The target is a DUF4440 domain-containing protein from Alphaproteobacteria.

Target sequence: MSDLRAELDAWCQSYVAAFNKEDADAIAAHWTFPAVTTQKGRSFAFKSAEHFAKNTGLLLGFYRAQRVHRVERRIEDVLSLHRDAVSMTVADAMFTDDGTEIVHWQAAYVLQRIDGQWKAVMAVADGETDAWAAHGTPLGG

Starting nanobody, numbered sequentially along its chain: EVQLVESGGGLVQAGGSLRLSCVASGISSDQDFVAWYRQPPGNERDWVATILYGLIAYADSVKGRFTVSRDNAKNTLYLQMNSLEPEDTATYYCWDVDNDIWGQGTLVTVSS

Co-folded model of the target and the binder:
Amino acid sequence: MSDLRAELDAWCQSYVAAFNKEDADAIAAHWTFPAVTTQKGRSFAFKSAEHFAKNTGLLLGFYRAQRVHRVERRIEDVLSLHRDAVSMTVADAMFTDDGTEIVHWQAAYVLQRIDGQWKAVMAVADGETDAWAAHGTPLGG
Amino acid sequence: EVQLVESGGGLVQAGGSLRLSCVASGISSDQDFVAWYRQPPGNERDWVATILYGLIAYADSVKGRFTVSRDNAKNTLYLQMNSLEPEDTATYYCWDVDNDIWGQGTLVTVSS
Repeated sequence: MSDLRAELDAWCQSYVAAFNKEDADAIAAHWTFPAVTTQKGRSFAFKSAEHFAKNTGLLLGFYRAQRVHRVERRIEDVLSLHRDAVSMTVADAMFTDDGTEIVHWQAAYVLQRIDGQWKAVMAVADGETDAWAAHGTPLGG
Repeated sequence: EVQLVESGGGLVQAGGSLRLSCVASGISSDQDFVAWYRQPPGNERDWVATILYGLIAYADSVKGRFTVSRDNAKNTLYLQMNSLEPEDTATYYCWDVDNDIWGQGTLVTVSS
């Protein structure tokens, strides 16, 4: 548990650092492909890091338009599915440069350890989708 | 298979207006991640607007002049362009970001 938790904490810290640097390629490097994200009863498949990084780049631009300056992530729960596979829930929050919270949500990931490194293969994005809808950025930002 | 077709481009005088359409087939539009881009002659594609999470974000250069709207019954995304300037001259594309599909583009020429 503690070694696993430390490894997952490191993955989350690295992931958040890549988001905070707006580095879409570094974010995509935390994933293995093919990968899937799900929300609202739909699945979206990413066959390559290139496709994922393009998607992520536009998402980063959206966050900037919403004045997001910093992302924080905290692990809530870990379920060990296999020695080299976990599901993980996280609490995420986004803040302006003056520290005002914009949105927060819960998300879930399935990760696999591949060649000694944890990689995401699936994420559940309903929490983020709901949070932005409730945020009420109505007239295009 | 997803296909996108842009239309509505043409020649317009500075200060004028145009409405572009992006018609999608094979996709539900309610939850889609879609963006408008434009490519000025001889230049790279520039971001114009994004629809994500039911919200719309605009590039600073077009904010207040361009408006995105959607007709879900027709699977059509619109870009209303007002107060057009010569710098808005470009081929305009819509992009289905999750499926990584671009339309063929529609040319907008703004004359002074």

All structures and outcomes here come from computational predictions of the interface, not from measurements.

## Mutant 1: positions 56 and 100

The Ile56Arg/Asp100Tyr mutant is predicted to be less able to bind the target than its parent, the starting nanobody. In the parent, CDR3 Asp100 rests against target His51 and forms a salt bridge with target Lys54, while CDR2 Ile56 only grazes the target's terminal glycines. Tyrosine cannot keep that charge pair, which may contribute, but the mutant has no reliable pose in which to check. Neither substitution is kept.

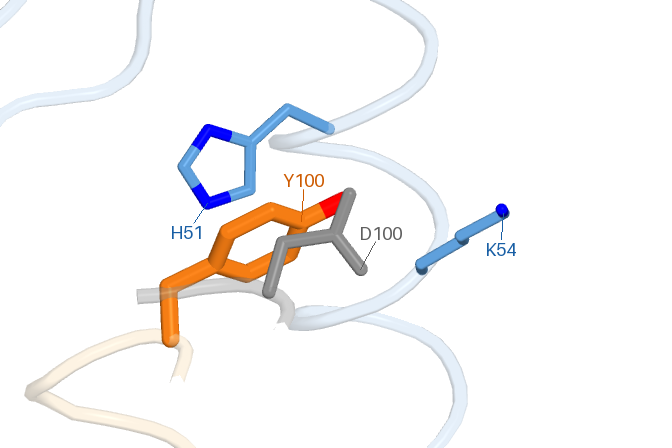
Asp100Tyr, with the old side chain in gray, the new one in orange, and target His51 and Lys54 in blue. Here and below, any dashes link polar atoms that lie close in one sampled model; some don't hold up in repeat predictions, and the text doesn't count them.

## Mutant 2: positions 33, 53, 55 and 57

Phe33Tyr/Tyr53Met/Leu55Asp/Ala57Met is computed to bind less tightly than the parent and is dropped. The parent's Tyr53 and Leu55, both in CDR2, lie against target Phe62 and Trp132, and Tyr53 hydrogen-bonds to target Glu128. Methionine lacks that hydroxyl, and aspartate would bring a charge to an aromatic surface. Either could hurt, but the mutant's placement is too uncertain to say.

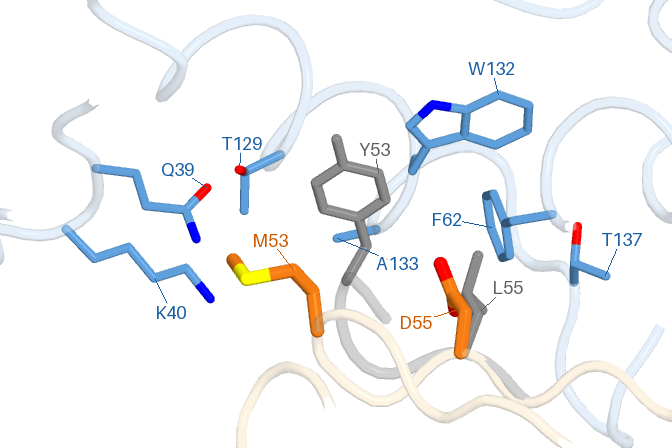
Tyr53Met and Leu55Asp laid onto the parent's pose, near target Phe62, Thr129 and Trp132.

## Mutant 3: positions 53, 57, 97 and 99

Grafting Tyr53Arg, Ala57Glu, Val97Ser and Asn99Asp onto the parent loosens its predicted grip, so the parent stays. Arginine replaces the binder ring that meets target Phe62 and Trp132, and serine offers less nonpolar surface where CDR3 Val97 meets target Asn55 and Leu58. Poorer packing is plausible, although no dependable structure emerges to show it.

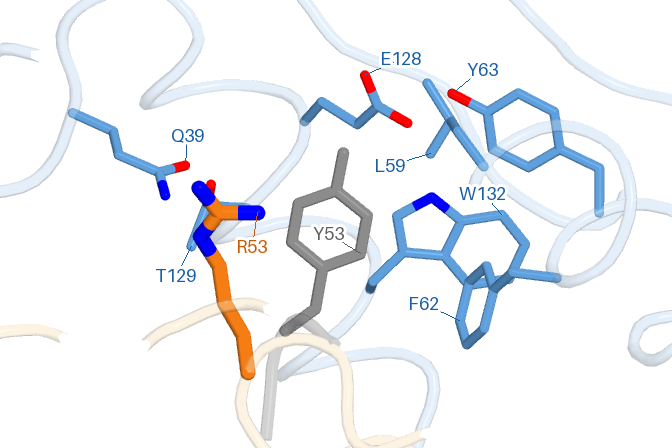
Tyr53Arg laid onto the parent's pose, among target Phe62, Glu128 and Trp132.

## Mutant 4: positions 52 and 98

With Leu52Tyr and Asp98Tyr, the binder is expected to be far tighter than the parent. CDR2 Leu52 touches only target Phe62, whereas tyrosine also reaches target Leu59 and Trp132 and hydrogen-bonds to Glu128. A ring tipped with a hydroxyl seems well suited to this hydrophobic patch with an acidic edge. In CDR3, Tyr98 stays on target Phe44 but gives up the hydrogen bonds to target His51 and Asn55.

The pose shifts, pairing binder Asp32 with target Lys40 and bringing binder Thr50 onto target Leu58 and binder Tyr53 onto target Ala133. The contacts point toward Tyr52, but the substitutions are not tested apart. Both carry forward in the new parent.

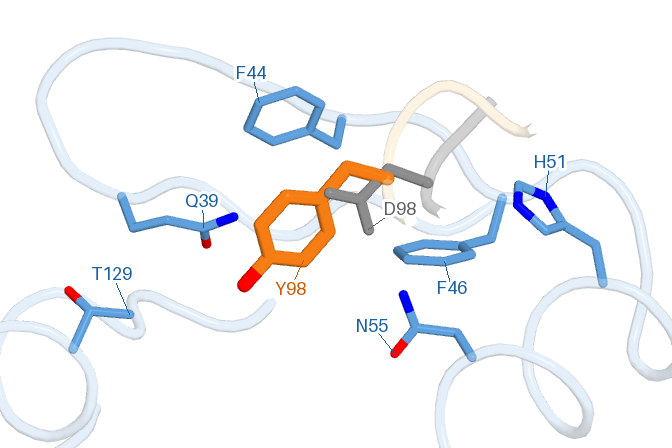
Asp98Tyr beside target Phe44, His51 and Asn55.

## Mutant 5: positions 53 and 95

Tyr53Ile with Trp95Phe is predicted to leave the nanobody less able to bind. Ile53 keeps target Thr129 and Ala133 and trades Lys40 for Trp132, while Phe95 touches target Lys54 and Leu58 as tryptophan does. Elsewhere, binder Tyr52 loses its hydrogen bond to target Glu128, and binder Asp30 and Thr50 lose packing. The smaller side chains may support the surrounding interface less well. The parent is retained.

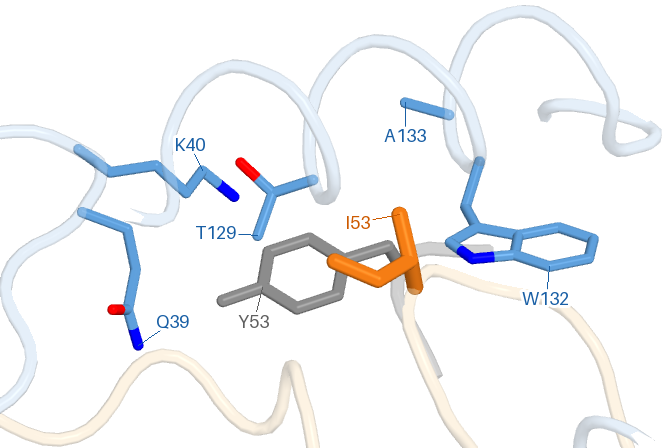
Tyr53Ile near target Lys40, Thr129, Trp132 and Ala133.

## Mutant 6: positions 30 and 98

Asp30Ser/Tyr98Phe binds less tightly than the parent in the prediction and is set aside. CDR1 Asp30 forms a salt bridge with target Arg42, whereas serine finds no lasting partner. Phe98 still lies on target Phe44. Binder Val97 gains a backbone hydrogen bond to target His51, but binder Asp32 and Tyr52 lose their links to target Lys40 and Glu128, respectively. A weakened polar network may explain the decline.

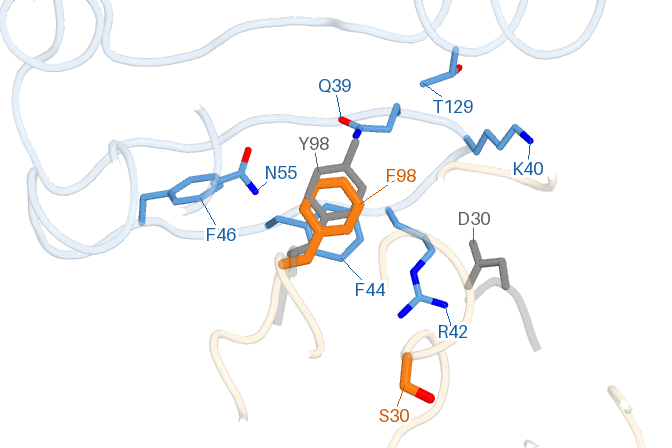
Tyr98Phe and Asp30Ser with target Lys40, Arg42 and Phe44.

## Mutant 7: positions 52, 55, 97 and 98

Adding Tyr52Asp, Leu55Phe, Val97Trp and Tyr98Phe greatly loosens the parent's modelled grip, and none is kept. Aspartate at 52 removes the ring from target Leu59, Phe62 and Trp132 and could repel target Glu128. Tryptophan at 97 might crowd target Asn55 and Leu58. Both ideas are inferences from the parent, since the mutant cannot be placed with confidence.

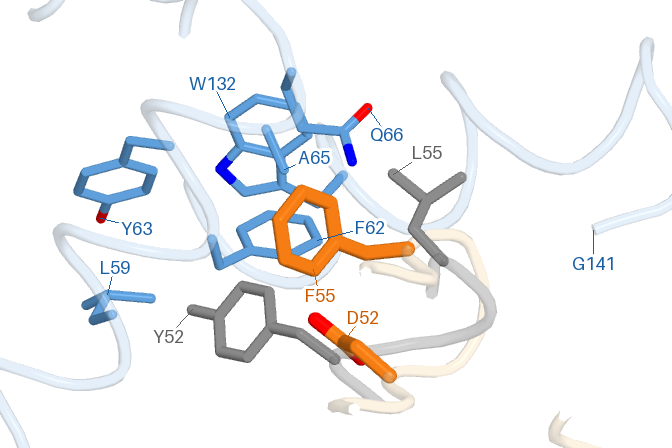
Leu55Phe and Tyr52Asp laid onto the parent's pose, near target Leu59, Phe62 and Trp132.

## Mutant 8: positions 55 and 100

With Leu55Thr and Asp100Ser, the binder is expected to be far looser than the parent, which stays. Leu55 covers target Phe62, Trp132 and Gly136, and Asp100 pairs with target Lys54. The small, neutral replacements offer less hydrophobic surface in CDR2 and remove a charge from CDR3. Without a trustworthy pose, their shares of the loss remain unclear.

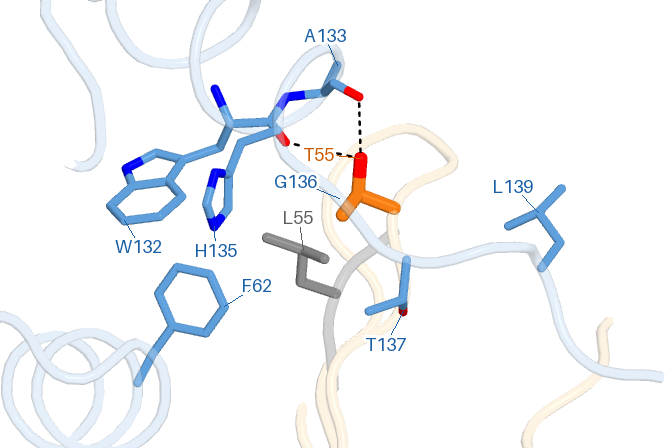
Leu55Thr beside target Phe62, Trp132 and Gly136.

## Mutant 9: positions 30 and 95

The Asp30Phe/Trp95Arg mutant is predicted to be much less able to bind and is discarded. CDR3 Trp95 lies against target Lys54 and Leu58; arginine instead puts a positive charge near that lysine, probably repelling it. Phe30 gives up the salt bridge to target Arg42 and makes no stable contact. Binder Asp32 also loses target Lys40, and new hydrogen bonds from binder Tyr53 and Val97 apparently fail to compensate.

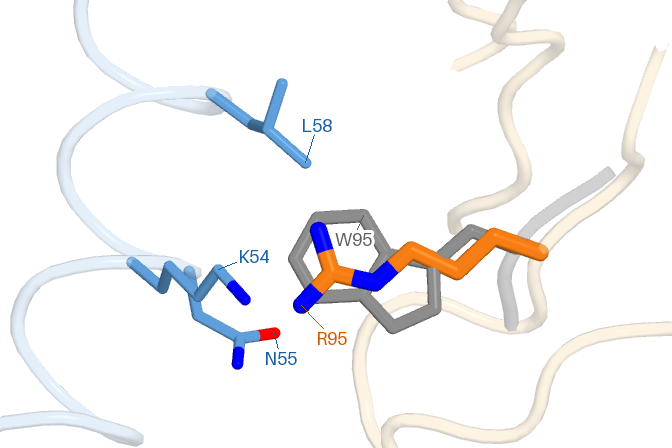
Trp95Arg next to target Lys54, Asn55 and Leu58.

## Mutant 10: positions 98 and 100

Tyr98Gly/Asp100Leu is computed to bind far less tightly than the parent. Glycine removes the ring that rests on target Phe44 and may make CDR3 more flexible, while leucine cannot form a salt bridge with target Lys54. The loop plausibly loses its anchoring, though its new position is unresolved. The parent is unchanged.

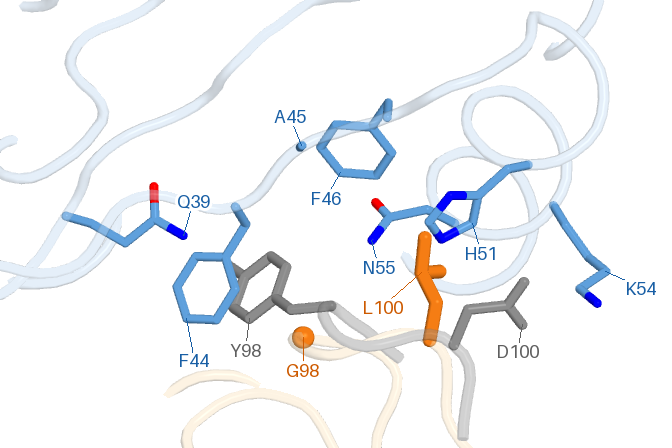
Tyr98Gly and Asp100Leu laid onto the parent's pose, by target Phe44, His51 and Lys54.

## Mutant 11: positions 35, 53, 55 and 56

Grafting Ala35Ile, Tyr53Leu, Leu55Phe and Ile56Val onto the parent sharply weakens its predicted grip, and all are dropped. Binder Ala35 already touches target Leu58, and binder Leu55 sits against target Phe62 and Trp132, so larger side chains may not fit. No reliable complex is available to test this, but hydrophobic character alone appears insufficient.

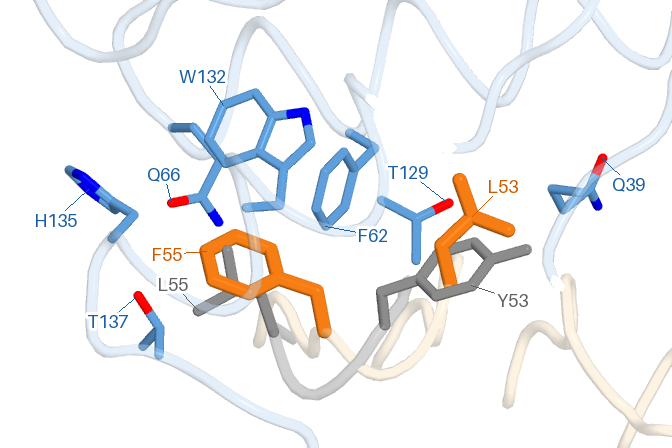
Leu55Phe and Tyr53Leu with target Phe62, Thr129 and Trp132.

## Mutant 12: positions 53, 55, 98 and 100

With Tyr53Asp, Leu55Ile, Tyr98Phe and Asp100Tyr, predicted binding is about level with the parent's. The pose, however, is different. Asp53 has no steady partner, and Ile55 moves to target Pro138. Phe98 meets target Gln39, Lys40 and Arg42, while Tyr100 lies against target Phe44, Phe46 and Asn55 and hydrogen-bonds to Thr37 and Gln39.

These CDR3 contacts may offset the CDR2 losses, so the Asp100 salt bridge seems dispensable in this other arrangement. With no clear gain, the parent stays.

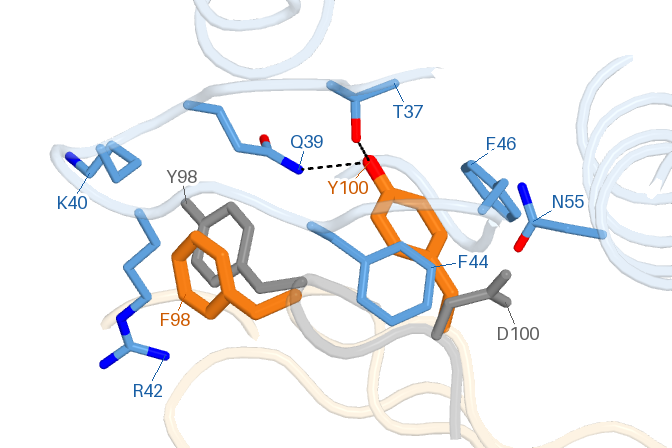
Asp100Tyr and Tyr98Phe, with the parent laid onto the new pose, near target Thr37, Gln39, Arg42 and Phe44.

## Mutant 13: positions 55 and 56

Leu55Gly with Ile56Thr is predicted to leave the nanobody better able to bind. Gly55 gives up leucine's packing and only brushes target Phe62 and Thr137 through Leu139. Thr56 settles on target Leu139, whereas isoleucine merely grazes target Gln66.

As the pose shifts, binder Ile51 also reaches target Leu139, framework Tyr37 meets target Lys54, and binder Tyr52 hydrogen-bonds to target Asn55. Binder Asp30 and Phe33 lose packing. Glycine may let CDR2 reseat, although its effect is not isolated. This mutant becomes the parent.

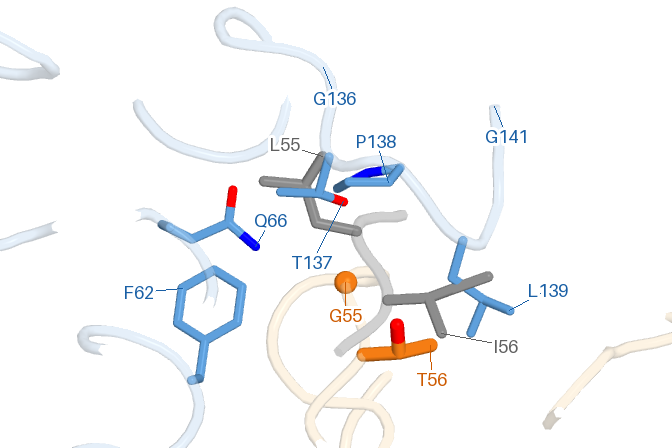
Leu55Gly and Ile56Thr near target Phe62, Gln66 and Leu139.

## Mutant 14: positions 33 and 53

Phe33Trp/Tyr53Met is computed to bind far less tightly than the parent. CDR1 Phe33 only skims target Gln39, and tryptophan reaches target Asn55, Leu58 and Leu59. The parent's Tyr53, however, now nestles among target Leu59, Phe62, Glu128, Thr129 and Trp132, with hydrogen bonds to Glu128 and Thr137. Methionine retains only Thr129.

The pose shifts, and the contacts just gained by binder Tyr37, Ile51 and Tyr52 disappear. These losses seem to outweigh the new contacts, and the parent stays.

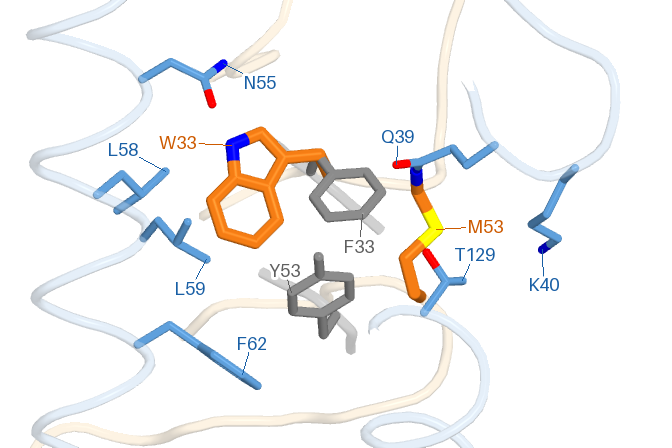
Tyr53Met and Phe33Trp with target Asn55, Leu58, Phe62 and Thr129.

## Mutant 15: positions 28, 33, 34 and 53

Adding Ser28Gly, Phe33Trp, Val34Ala and Tyr53Met to the parent improves its predicted grip, and all are kept. In a shifted pose, binder Gly28 and Ser29 make backbone hydrogen bonds to target Arg42, which Ser28 hardly reaches. Trp33 lies on target Leu58 and Leu59 and hydrogen-bonds to Asn55. Met53 gives up tyrosine's hydrogen bonds but fits against target Lys40, Thr129, Trp132 and Ala133.

Only Ser28Gly and Val34Ala distinguish this from mutant 14, so one or both reverse the outcome. Ala34 has no stable target contact, and the pair may act by reshaping CDR1.

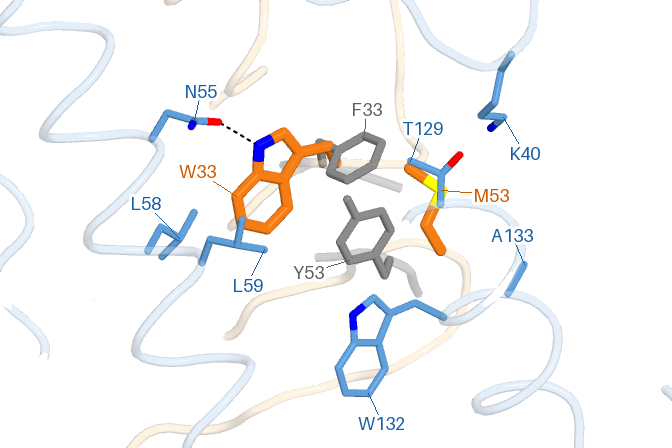
Tyr53Met and Phe33Trp with target Lys40, Asn55, Leu58 and Trp132.

## The resulting design

Mutant 15 is the best overall, with a confidently modelled interface and far better predicted binding than the start. It carries Ser28Gly, Phe33Trp, Val34Ala, Leu52Tyr, Tyr53Met, Leu55Gly, Ile56Thr and Asp98Tyr.

Final sequence: EVQLVESGGGLVQAGGSLRLSCVASGIGSDQDWAAWYRQPPGNERDWVATIYMGGTAYADSVKGRFTVSRDNAKNTLYLQMNSLEPEDTATYYCWDVYNDIWGQGTLVTVSS

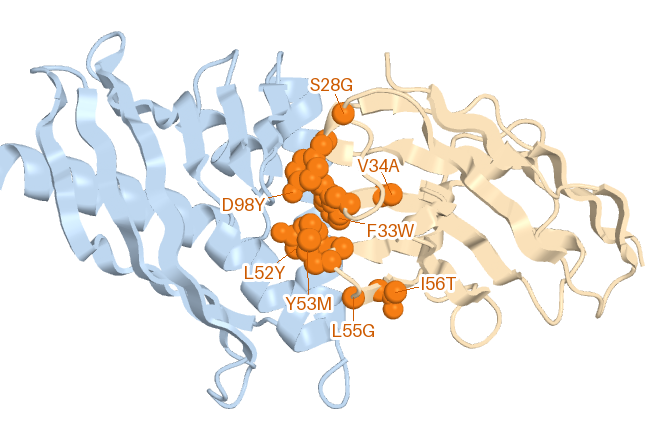
The final complex, with the target in pale blue, the binder in pale orange, and side chains that differ from the start as orange spheres.

## What the target wants

The predictions favor aromatic side chains on the target's hydrophobic patches. Binder Tyr52 covers target Leu59, Phe62 and Trp132 while bonding to Glu128. Binder Trp33 and Trp95, along with Val97, gather around target Leu58, and binder Tyr98 rests on target Phe44.

Around these, they favor partners for the target's basic residues: binder Asp32 for Lys40, binder Asp100 for Lys54, and the CDR1 backbone for Arg42. Small residues at binder positions 28, 34, 55 and 56 appear to help the loops settle. Trp33 with Met53 is favored only alongside Gly28 and Ala34 among the combinations tried.

The predictions argue against a positive charge at binder position 95, an acid at 52, loss of the ring at 98, and removal of Asp100 without replacement contacts. Each warning comes from combined substitutions, so it depends on the neighboring residues and the pose.